Student: The site on this target, a DUF2000 domain-containing protein from Paenibacillus durus, includes an arginine at the very end of the chain. How does a 72-residue minibinder meet it?

Target: MKVAIVIDKELPIGFAANTAAVLGVSLGNLASEIIGPDVKDADERIHRGITSKSIPILGGTKEQLKIIREKLNGEEFADLIFVDFSQIAQKSLDYATYTHKLQQTPGEDIEYLGCALYGPEKKIKHLTGSIGLLR

Starting binder: NIEELKKLAKETFEKIEYLVANGKIQEAIDLMEAFFIYHYNQVDEDTEEGSKLSFYVDNRLQFLIAYYSEQQ

Predicted structure:
């Protein structure tokens, strides 16, 4: 099982960081096995568990993100857990506005800023193996 | 082979360090990117050793690429 997050490489660092954080929150809820146990420091203070798996942040193009997201609709990738984050999501001031705008938008017209993937490593590598780390 | 990947990772990070020390920052970045693509596609994260190596390599490369790319 492998995790990867693809982010639009043209995003300013603040937008890229926010996009990755939003995707990580949803992915952690959908696949809680990624999260390791709580840890004690030398003073016996408790630090909440974080990822136990590598989470490479890959810098893709808008075109690569769209291709990946369209492939995820197919039965070949039905065993993957994934989360998308769109320009509509980023620009919406609240969840109700996000919901309404998305409902009015054909899937082919959605512009993606990021996608988080979790699943069999061969399938994750197939979708993302040509994409380098975000700079 | 995990032992070959471990050896390659060690040698690659040593070469990156050498390139940086000699002011060849863009060559170091190019090597980091090439090695990331290779390692990402070769490592088997379904094994304990592969998972540990992937965790180490990915985290270190993510730091180094971000750090040195800002200097260019």
């Amino acid at each position: 099982m492998k995790v990867a997050i693809v982010i639009d490489k043209e995003l300013p660092i603040g937008f890229a960081a926010n996009t990755a954080a939003v995707l990580g929150v949803s992915l952690g809820n959908l696949a809680s096995e990624i999260i390791g146990p709580d840890v004690k420091d030398a003073d016996e203070r408790i630090h909440r568990g974080i990822t136990s798996k590598s989470i490479p942040i890959l810098g893709g193009t808008k075109e690569q993100l769209k291709i990946i997201r369209e492939k995820l609709n197919g039965e070949e990738f039905a065993d993957l857990i994934f989360v998308d984050f769109s320009q509509i999501a980023q620009k919406s001031l609240d969840y109700a506005t996000y919901t309404h705008k998305l409902q009015q938008t054909p899937g082919e017209d959605i512009e993606y800023l990021g996608c988080a993937l979790y699943g069999p490593e061969k399938k994750i590598k197939h979708l993302t193996g040509s994409i380098g780390l975000l700079r | 082979n995990i032992e070959e990947l471990k050896k390659l990772a060690k040698e690659t990070f040593e070469k990156i360090e050498y390139l940086v020390a000699n002011g060849k920052i863009q060559e170091a970045i190019d090597l980091m990117e090439a090695f990331f693509i290779y390692h990402y596609n070769q490592v088997d994260e379904d094994t304990e050793e592969g998972s540990k190596l992937s965790f180490y390599v990915d985290n270190r490369l993510q730091f180094l690429i971000a750090y040195y790319s800002e200097q260019q």

Tutor: All structures and binding effects here are computed, and none are measured. The target's Arg135 forms a salt bridge with binder Glu33. The binder's second and third helices lie against the target's tail and a stretch around its Pro56, while the loop between them approaches its Lys2 and Glu121. Each candidate mutates the incumbent, the best binder so far, and is compared with it.

Student: What happens with Ile37 to Leu and Asp44 to Leu?

Tutor: Computed binding goes down. Ile37, in the second helix, rests against the target's Ser130 and Ile131, while Asp44, in the loop, sits near the like charge of target Glu121. Removing that repulsion sounds helpful, but the candidate has no reliable pose, and either leucine could be responsible.

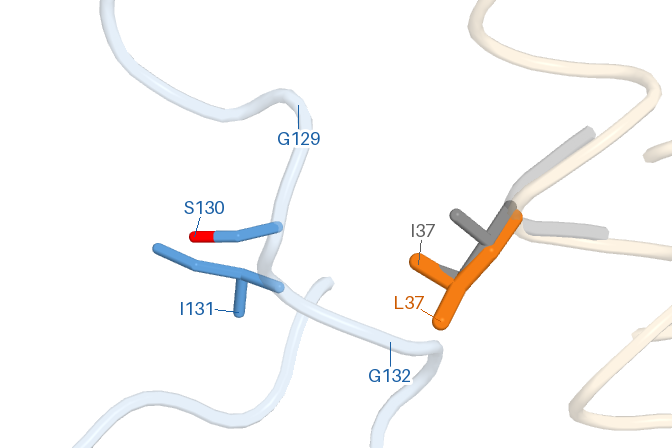
Ile37 to Leu by target Ser130 and Ile131, with the old side chain gray, the new one orange and target residues blue. The close-ups each come from a single predicted structure, whose polar contacts are dashed; the discussion ignores those that don't recur across predictions.

Student: And Gln62 to Phe, in the third helix?

Tutor: It is predicted to impair binding. The glutamine hydrogen-bonds to the backbone of target Ile57 and leans on Leu133. A phenyl ring cannot make that bond, which may be why the binder's placement becomes uncertain.

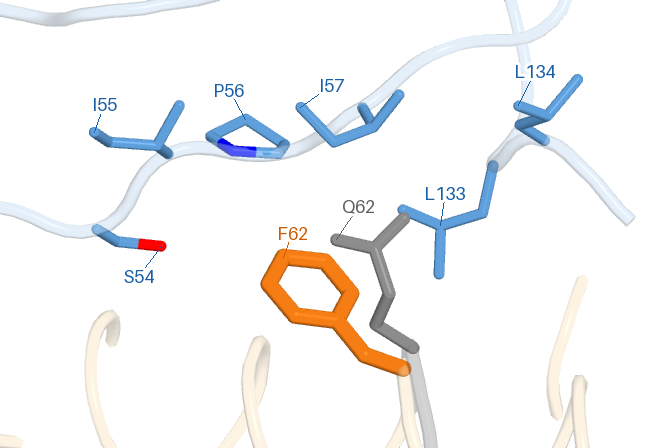
Gln62 to Phe near target Ile57 and Leu133.

Student: What about Gln26 to Glu, Phe36 to Met and Phe55 to Trp?

Tutor: That candidate scores far below the incumbent and has no dependable pose. Gln26 only grazes target Arg135, but Phe36 covers the target's Pro56, Leu58, Gly132 and Leu133, and Phe55 lies along its Ser52 to Ser54. Two packing surfaces change at once, so the blame cannot be divided.

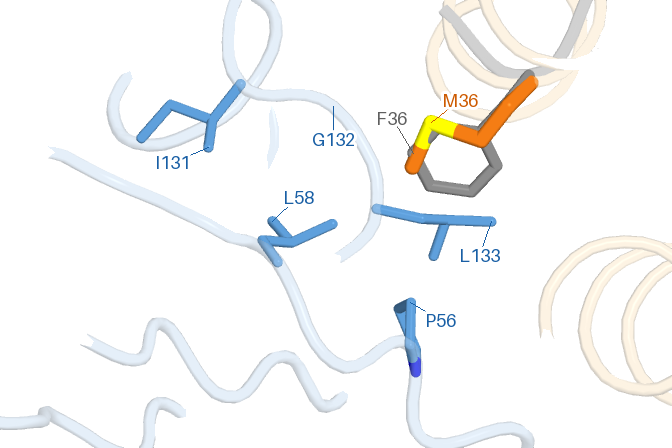
Phe36 to Met among target Pro56, Leu58, Gly132 and Leu133.

Student: How does Asp58 to Pro fare?

Tutor: Computed binding drops. The aspartate hydrogen-bonds to target Ser54, whereas proline merely brushes target Leu133. Binder Ser54 gains a backbone bond to target Ser54, but Gln62 loses its bond to target Ile57 and Ile65 leaves target Leu133. Proline probably distorts the third helix.

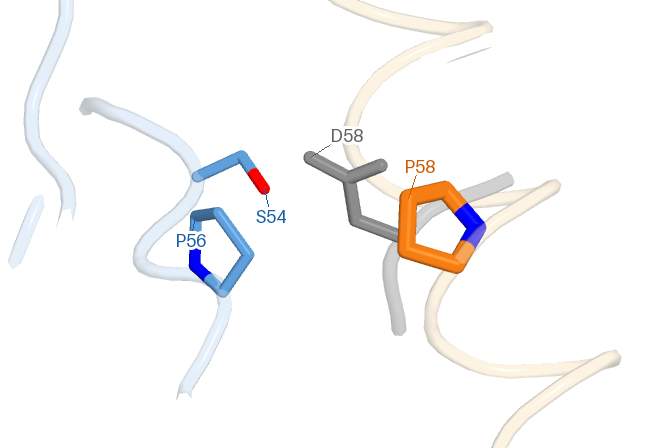
Asp58 to Pro beside target Ser54 and Pro56.

Student: Suppose the loop takes Glu45 to Gly?

Tutor: The result scores below the incumbent. Glycine keeps the backbone hydrogen bond to target Glu121 but gives up the salt bridge with target Lys2. That charge pair likely matters, although the loop may also become too flexible.

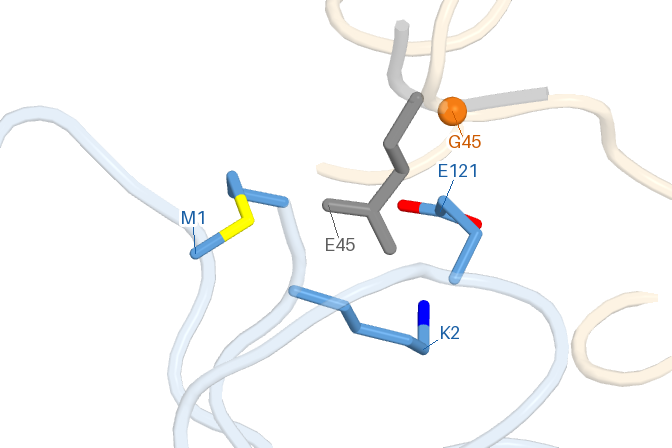
Glu45 to Gly near target Lys2 and Glu121.

Student: What comes of Asp46 to Lys, Phe55 to Tyr and Leu61 to Phe?

Tutor: Computed binding falls sharply, with no clear pose. Asp46 hydrogen-bonds to the backbone of target Met1, and lysine's side chain cannot accept such a bond, however well it might suit nearby Glu121. The ring at binder position 55 also gains a hydroxyl, and Leu61, at the edge of target Leu133, grows bulkier. Any of these could contribute.

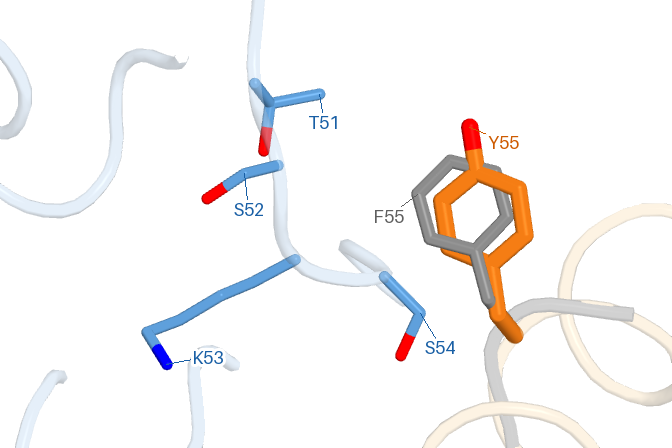
Phe55 to Tyr along target Thr51 to Ser54.

Student: And Ile29 to Ala, Asp44 to Tyr and Glu45 to Phe?

Tutor: They are predicted to impair binding greatly, and no trustworthy pose emerges. Ile29 has little contact with target Arg135. The other mutations put two rings into a loop facing charged residues and remove the salt bridge to target Lys2, a plausible cause that this combination cannot isolate.

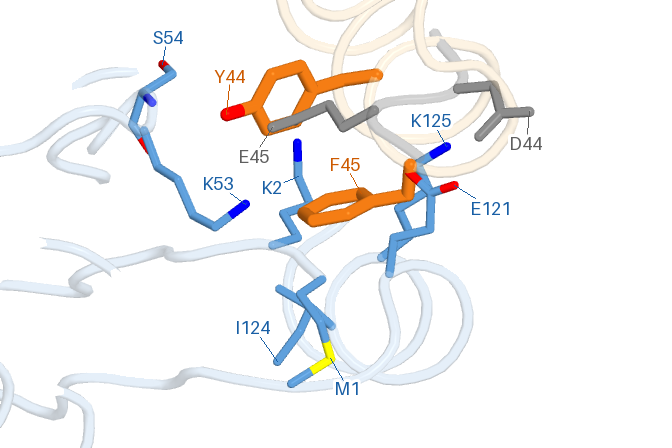
Glu45 to Phe and Asp44 to Tyr, laid onto the incumbent's pose near target Lys2, Glu121 and Lys125.

Student: What does Glu45 to Leu do alone?

Tutor: It scores far below the incumbent, without a settled pose. Like glycine, leucine cannot pair with target Lys2. Its larger penalty suggests that greasy bulk among charges costs more than having no side chain.

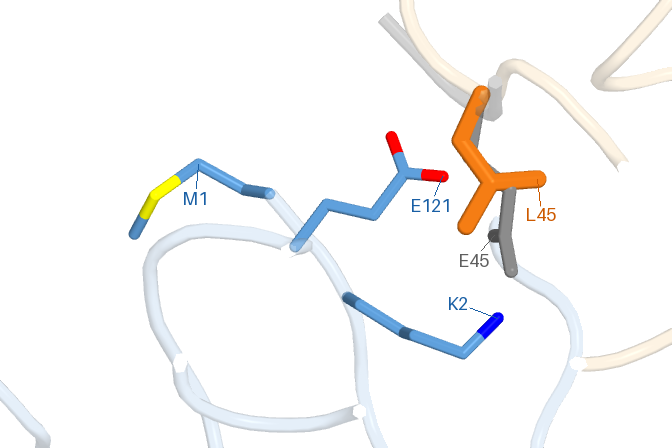
Glu45 to Leu by target Met1, Lys2 and Glu121.

Student: How about Tyr40 to Ala with Ser69 to Thr?

Tutor: Computed binding goes down steeply, and the pose is uncertain. Tyr40, in the second helix, fits among the target's Lys2, Pro56, Lys125, Thr128 and Gly129 and hydrogen-bonds to Thr128. Alanine would leave that space mostly empty. Ser69, against target Arg135, gains only a methyl group, so I suspect the missing tyrosine.

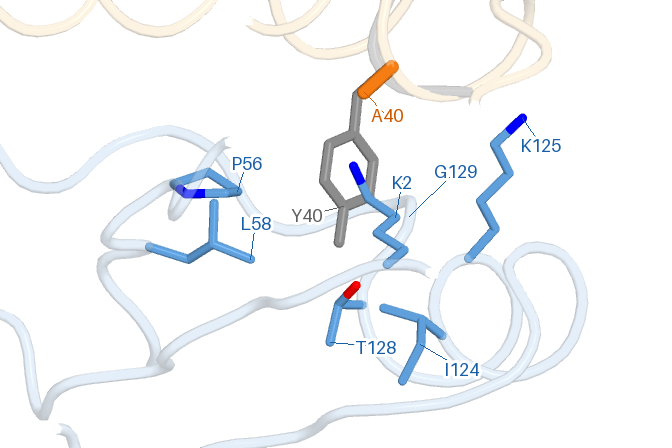
Tyr40 to Ala amid target Lys2, Pro56, Lys125 and Thr128.

Student: And Tyr40 to Arg with Phe55 to Tyr?

Tutor: This pair is predicted to impair binding, again without a reliable placement. Arginine is long enough to replace the tyrosine, but brings positive charge between the target's Lys2 and Lys125. The new hydroxyl near target Lys53 could also be at fault.

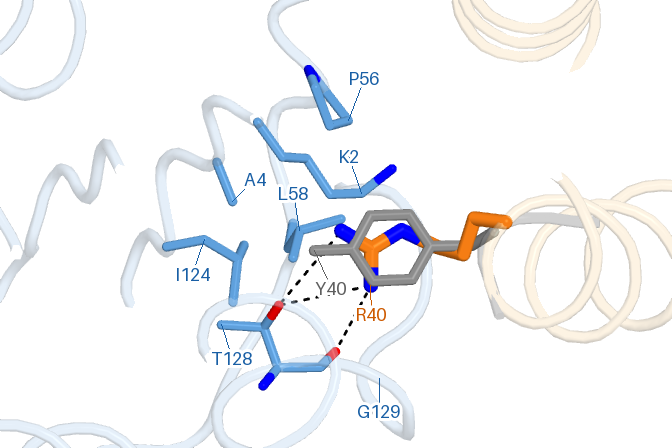
Tyr40 to Arg near target Lys2, Pro56 and Thr128.

Student: What about just Asp46 to His?

Tutor: Computed binding goes down and the pose is unresolved. Histidine removes a like charge near target Glu121, but may be unable to reproduce aspartate's bond to the backbone of target Met1. An apparently repulsive residue can still do useful work.

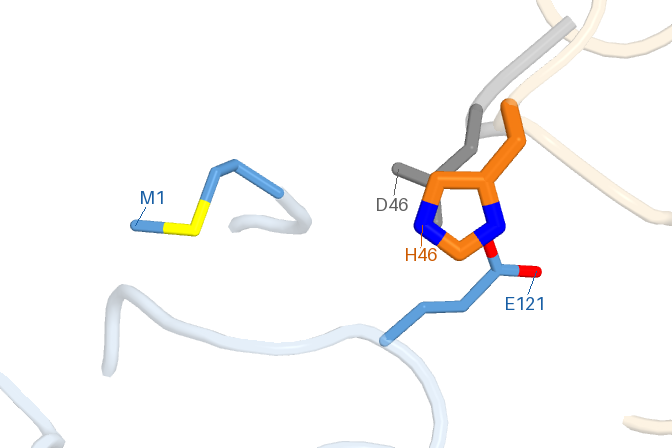
Asp46 to His beside target Met1 and Glu121.

Student: What happens with Ser51 to Asn, in the third helix?

Tutor: Computed binding goes up, making this the incumbent. Serine has no steady target contact, while the longer amide hydrogen-bonds to the target's Ser52 backbone and Lys53. Binder Glu45 also gains a salt bridge and a backbone bond with that lysine, though Phe55 slips off target Ser54. The added polar contacts probably explain the gain.

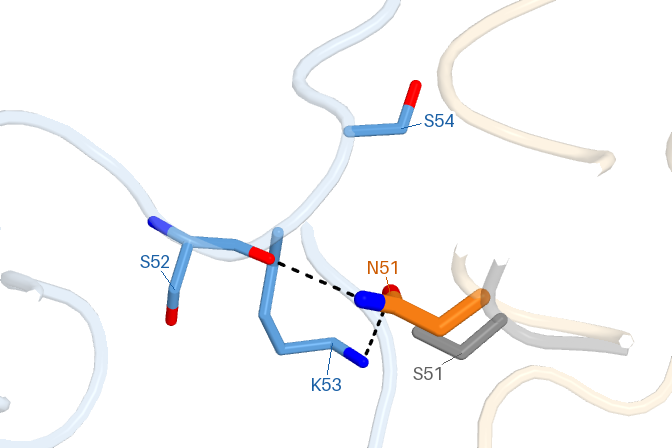
Ser51 to Asn next to target Ser52, Lys53 and Ser54.

Student: On that design, how do Tyr40 to Ala and Ala66 to Tyr fare?

Tutor: They score far below it, with no convincing pose. Ala66 scarcely reaches target Arg135, and a ring there might crowd it. Still, both candidates with alanine at binder position 40 suffer badly, which points toward the lost packing and the lost bond to target Thr128.

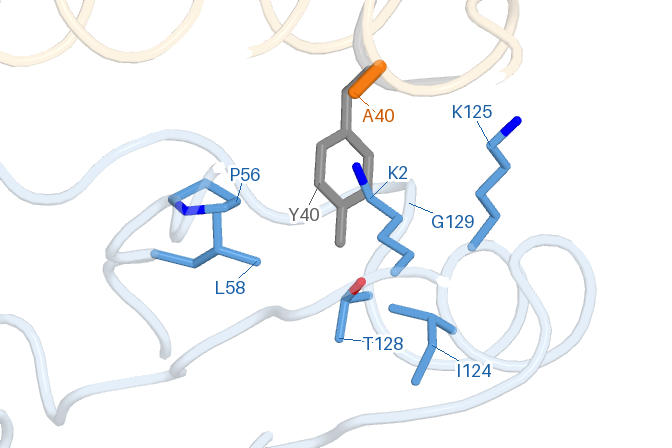
Tyr40 to Ala by target Pro56, Leu58, Thr128 and Gly129.

Student: And Val43 to His with Phe55 to Lys?

Tutor: A large loss of binding is predicted, and the binder cannot be placed reliably. Val43, in the loop, makes a backbone bond to target Lys125 that histidine might disturb. Phe55 now lies along the target's Thr51 to Lys53, where lysine would trade ring packing for possible repulsion.

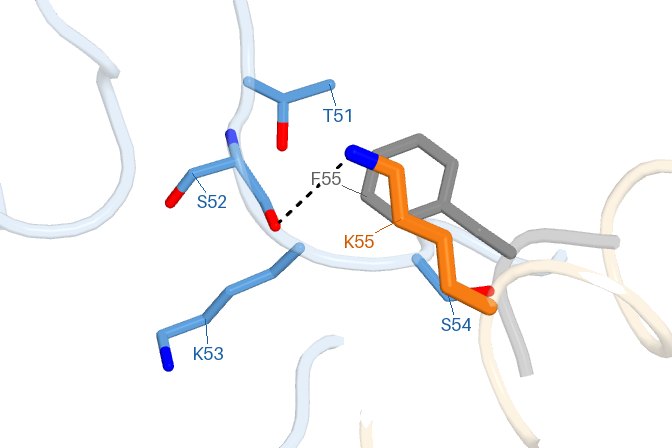
Phe55 to Lys along target Thr51 to Ser54.

Student: What about Glu33 to Asp with Ser69 to Thr?

Tutor: The pair scores above the incumbent, and both mutations carry forward. The shorter acid keeps the salt bridge to target Arg135, and threonine rests against that arginine where serine now hardly reaches it. Glu45 loses its backbone bond to target Lys53. A snugger hold on the arginine is plausible, but neither mutation can take the credit alone.

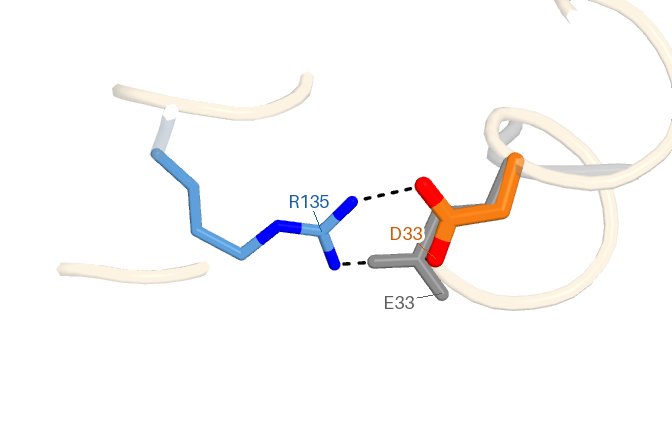
Glu33 to Asp beside target Arg135.

Student: How do Phe36 to His and Asp58 to Asn compare?

Tutor: Computed binding is about unchanged, so the incumbent stays. Histidine gives up the target's Pro56 and Leu58, keeps Gly132 and Leu133, and hydrogen-bonds to the Ile131 backbone. Asparagine retains the bond to target Ser54 but packs less. Elsewhere, Tyr40 reaches target Leu58 and Asn51 loses its bond to target Lys53. Gains and losses may cancel.

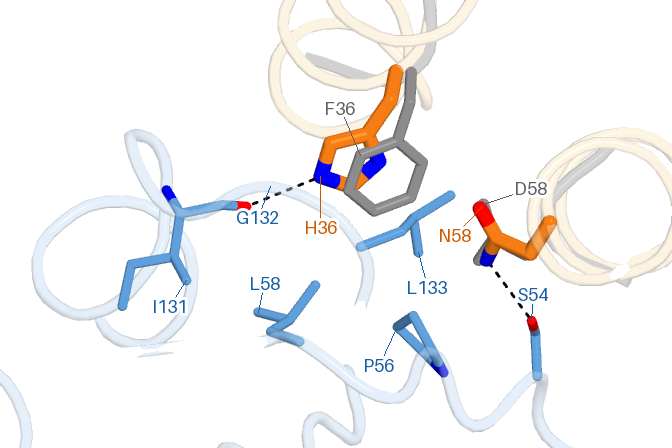
Phe36 to His and Asp58 to Asn with target Ser54, Pro56, Ile131 and Leu133.

Student: And Phe36 to His with Gln42 to Ala and Glu70 to Lys?

Tutor: These are predicted to improve binding, and all three join the incumbent. Histidine again bonds to the target's Ile131 backbone while Tyr40 takes over target Leu58, and binder Ser54 gains a backbone bond to target Ser54. Ala42, like the glutamine, only skims target Lys125, and Lys70 newly grazes target Ile13. Since histidine also appears in a level result, these contacts do not settle which mutation helps.

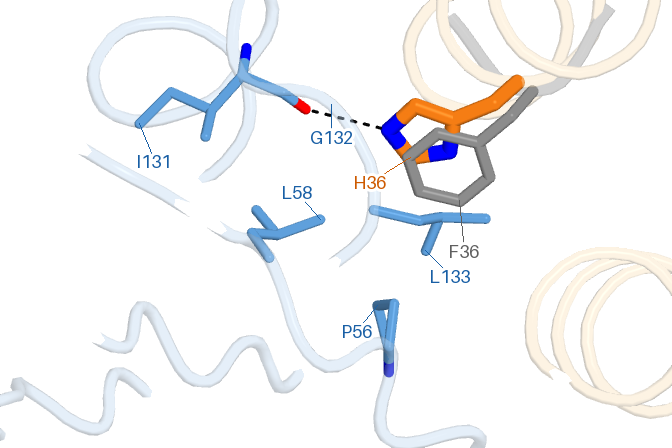
Phe36 to His among target Leu58, Ile131, Gly132 and Leu133.

Student: What do Ile37 to His, Asp58 to Arg and Ile65 to Gln do?

Tutor: Computed binding goes far down. His37 adds a bond to the target's Gly129 backbone and contact with Ile131. However, Arg58 lies against the target's Ile55 and Pro56 without aspartate's bond to Ser54, Gln65 keeps target Leu133 but loses Arg135, and Tyr40 leaves target Lys125. Those losses seem to outweigh the new contacts.

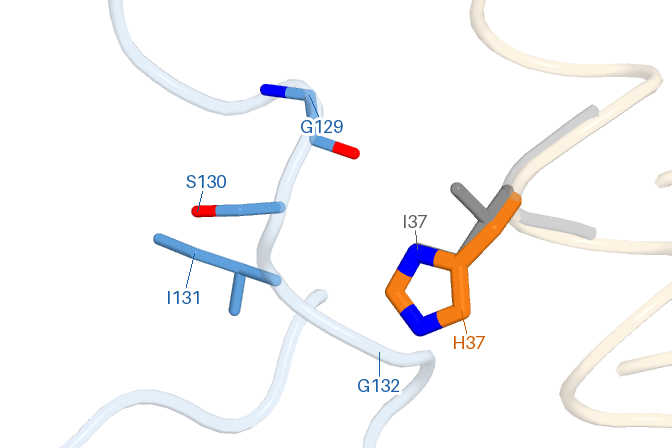
Ile37 to His by target Gly129, Ser130 and Ile131.

Student: Which design is best overall?

Tutor: The one carrying Glu33 to Asp, Phe36 to His, Gln42 to Ala, Ser51 to Asn, Ser69 to Thr and Glu70 to Lys. It scores far above the start, with a confidently predicted interface.

Final binder: NIEELKKLAKETFEKIEYLVANGKIQEAIDLMDAFHIYHYNAVDEDTEEGNKLSFYVDNRLQFLIAYYTKQQ

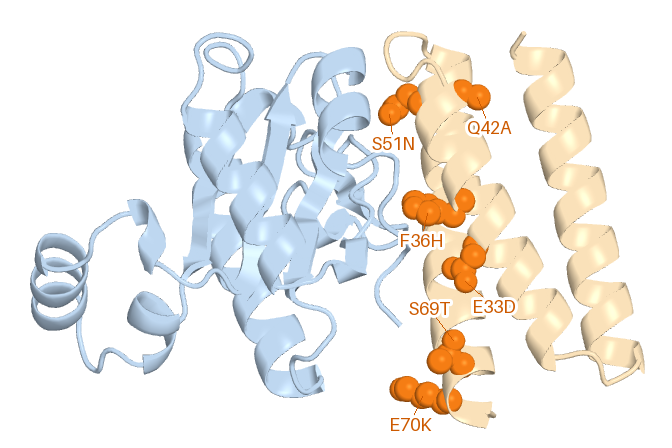
The final complex, with the target pale blue, the binder pale orange and side chains that differ from the start as orange spheres.

Student: So what does this target want from a binder?

Tutor: The predictions favor a large ring that can hydrogen-bond at binder position 40, reaching target Thr128, and acids at 45 and 46 for the target's Lys2, Lys53 and Met1 backbone. Polar side chains at 51, 58 and 62 suit the target's stretch from Ser52 to Ile57, with Asn, Asp and Gln in the best design.

On evidence from combined mutations, they also favor Phe at 55, His or Phe at 36 against target Leu133, Ile at 37, and Asp33, Ile65 and Thr69 around target Arg135. They argue against emptying position 40, putting hydrophobic bulk at 45 or 62, placing proline at 58, or removing a loop acid merely because it lies near target Glu121.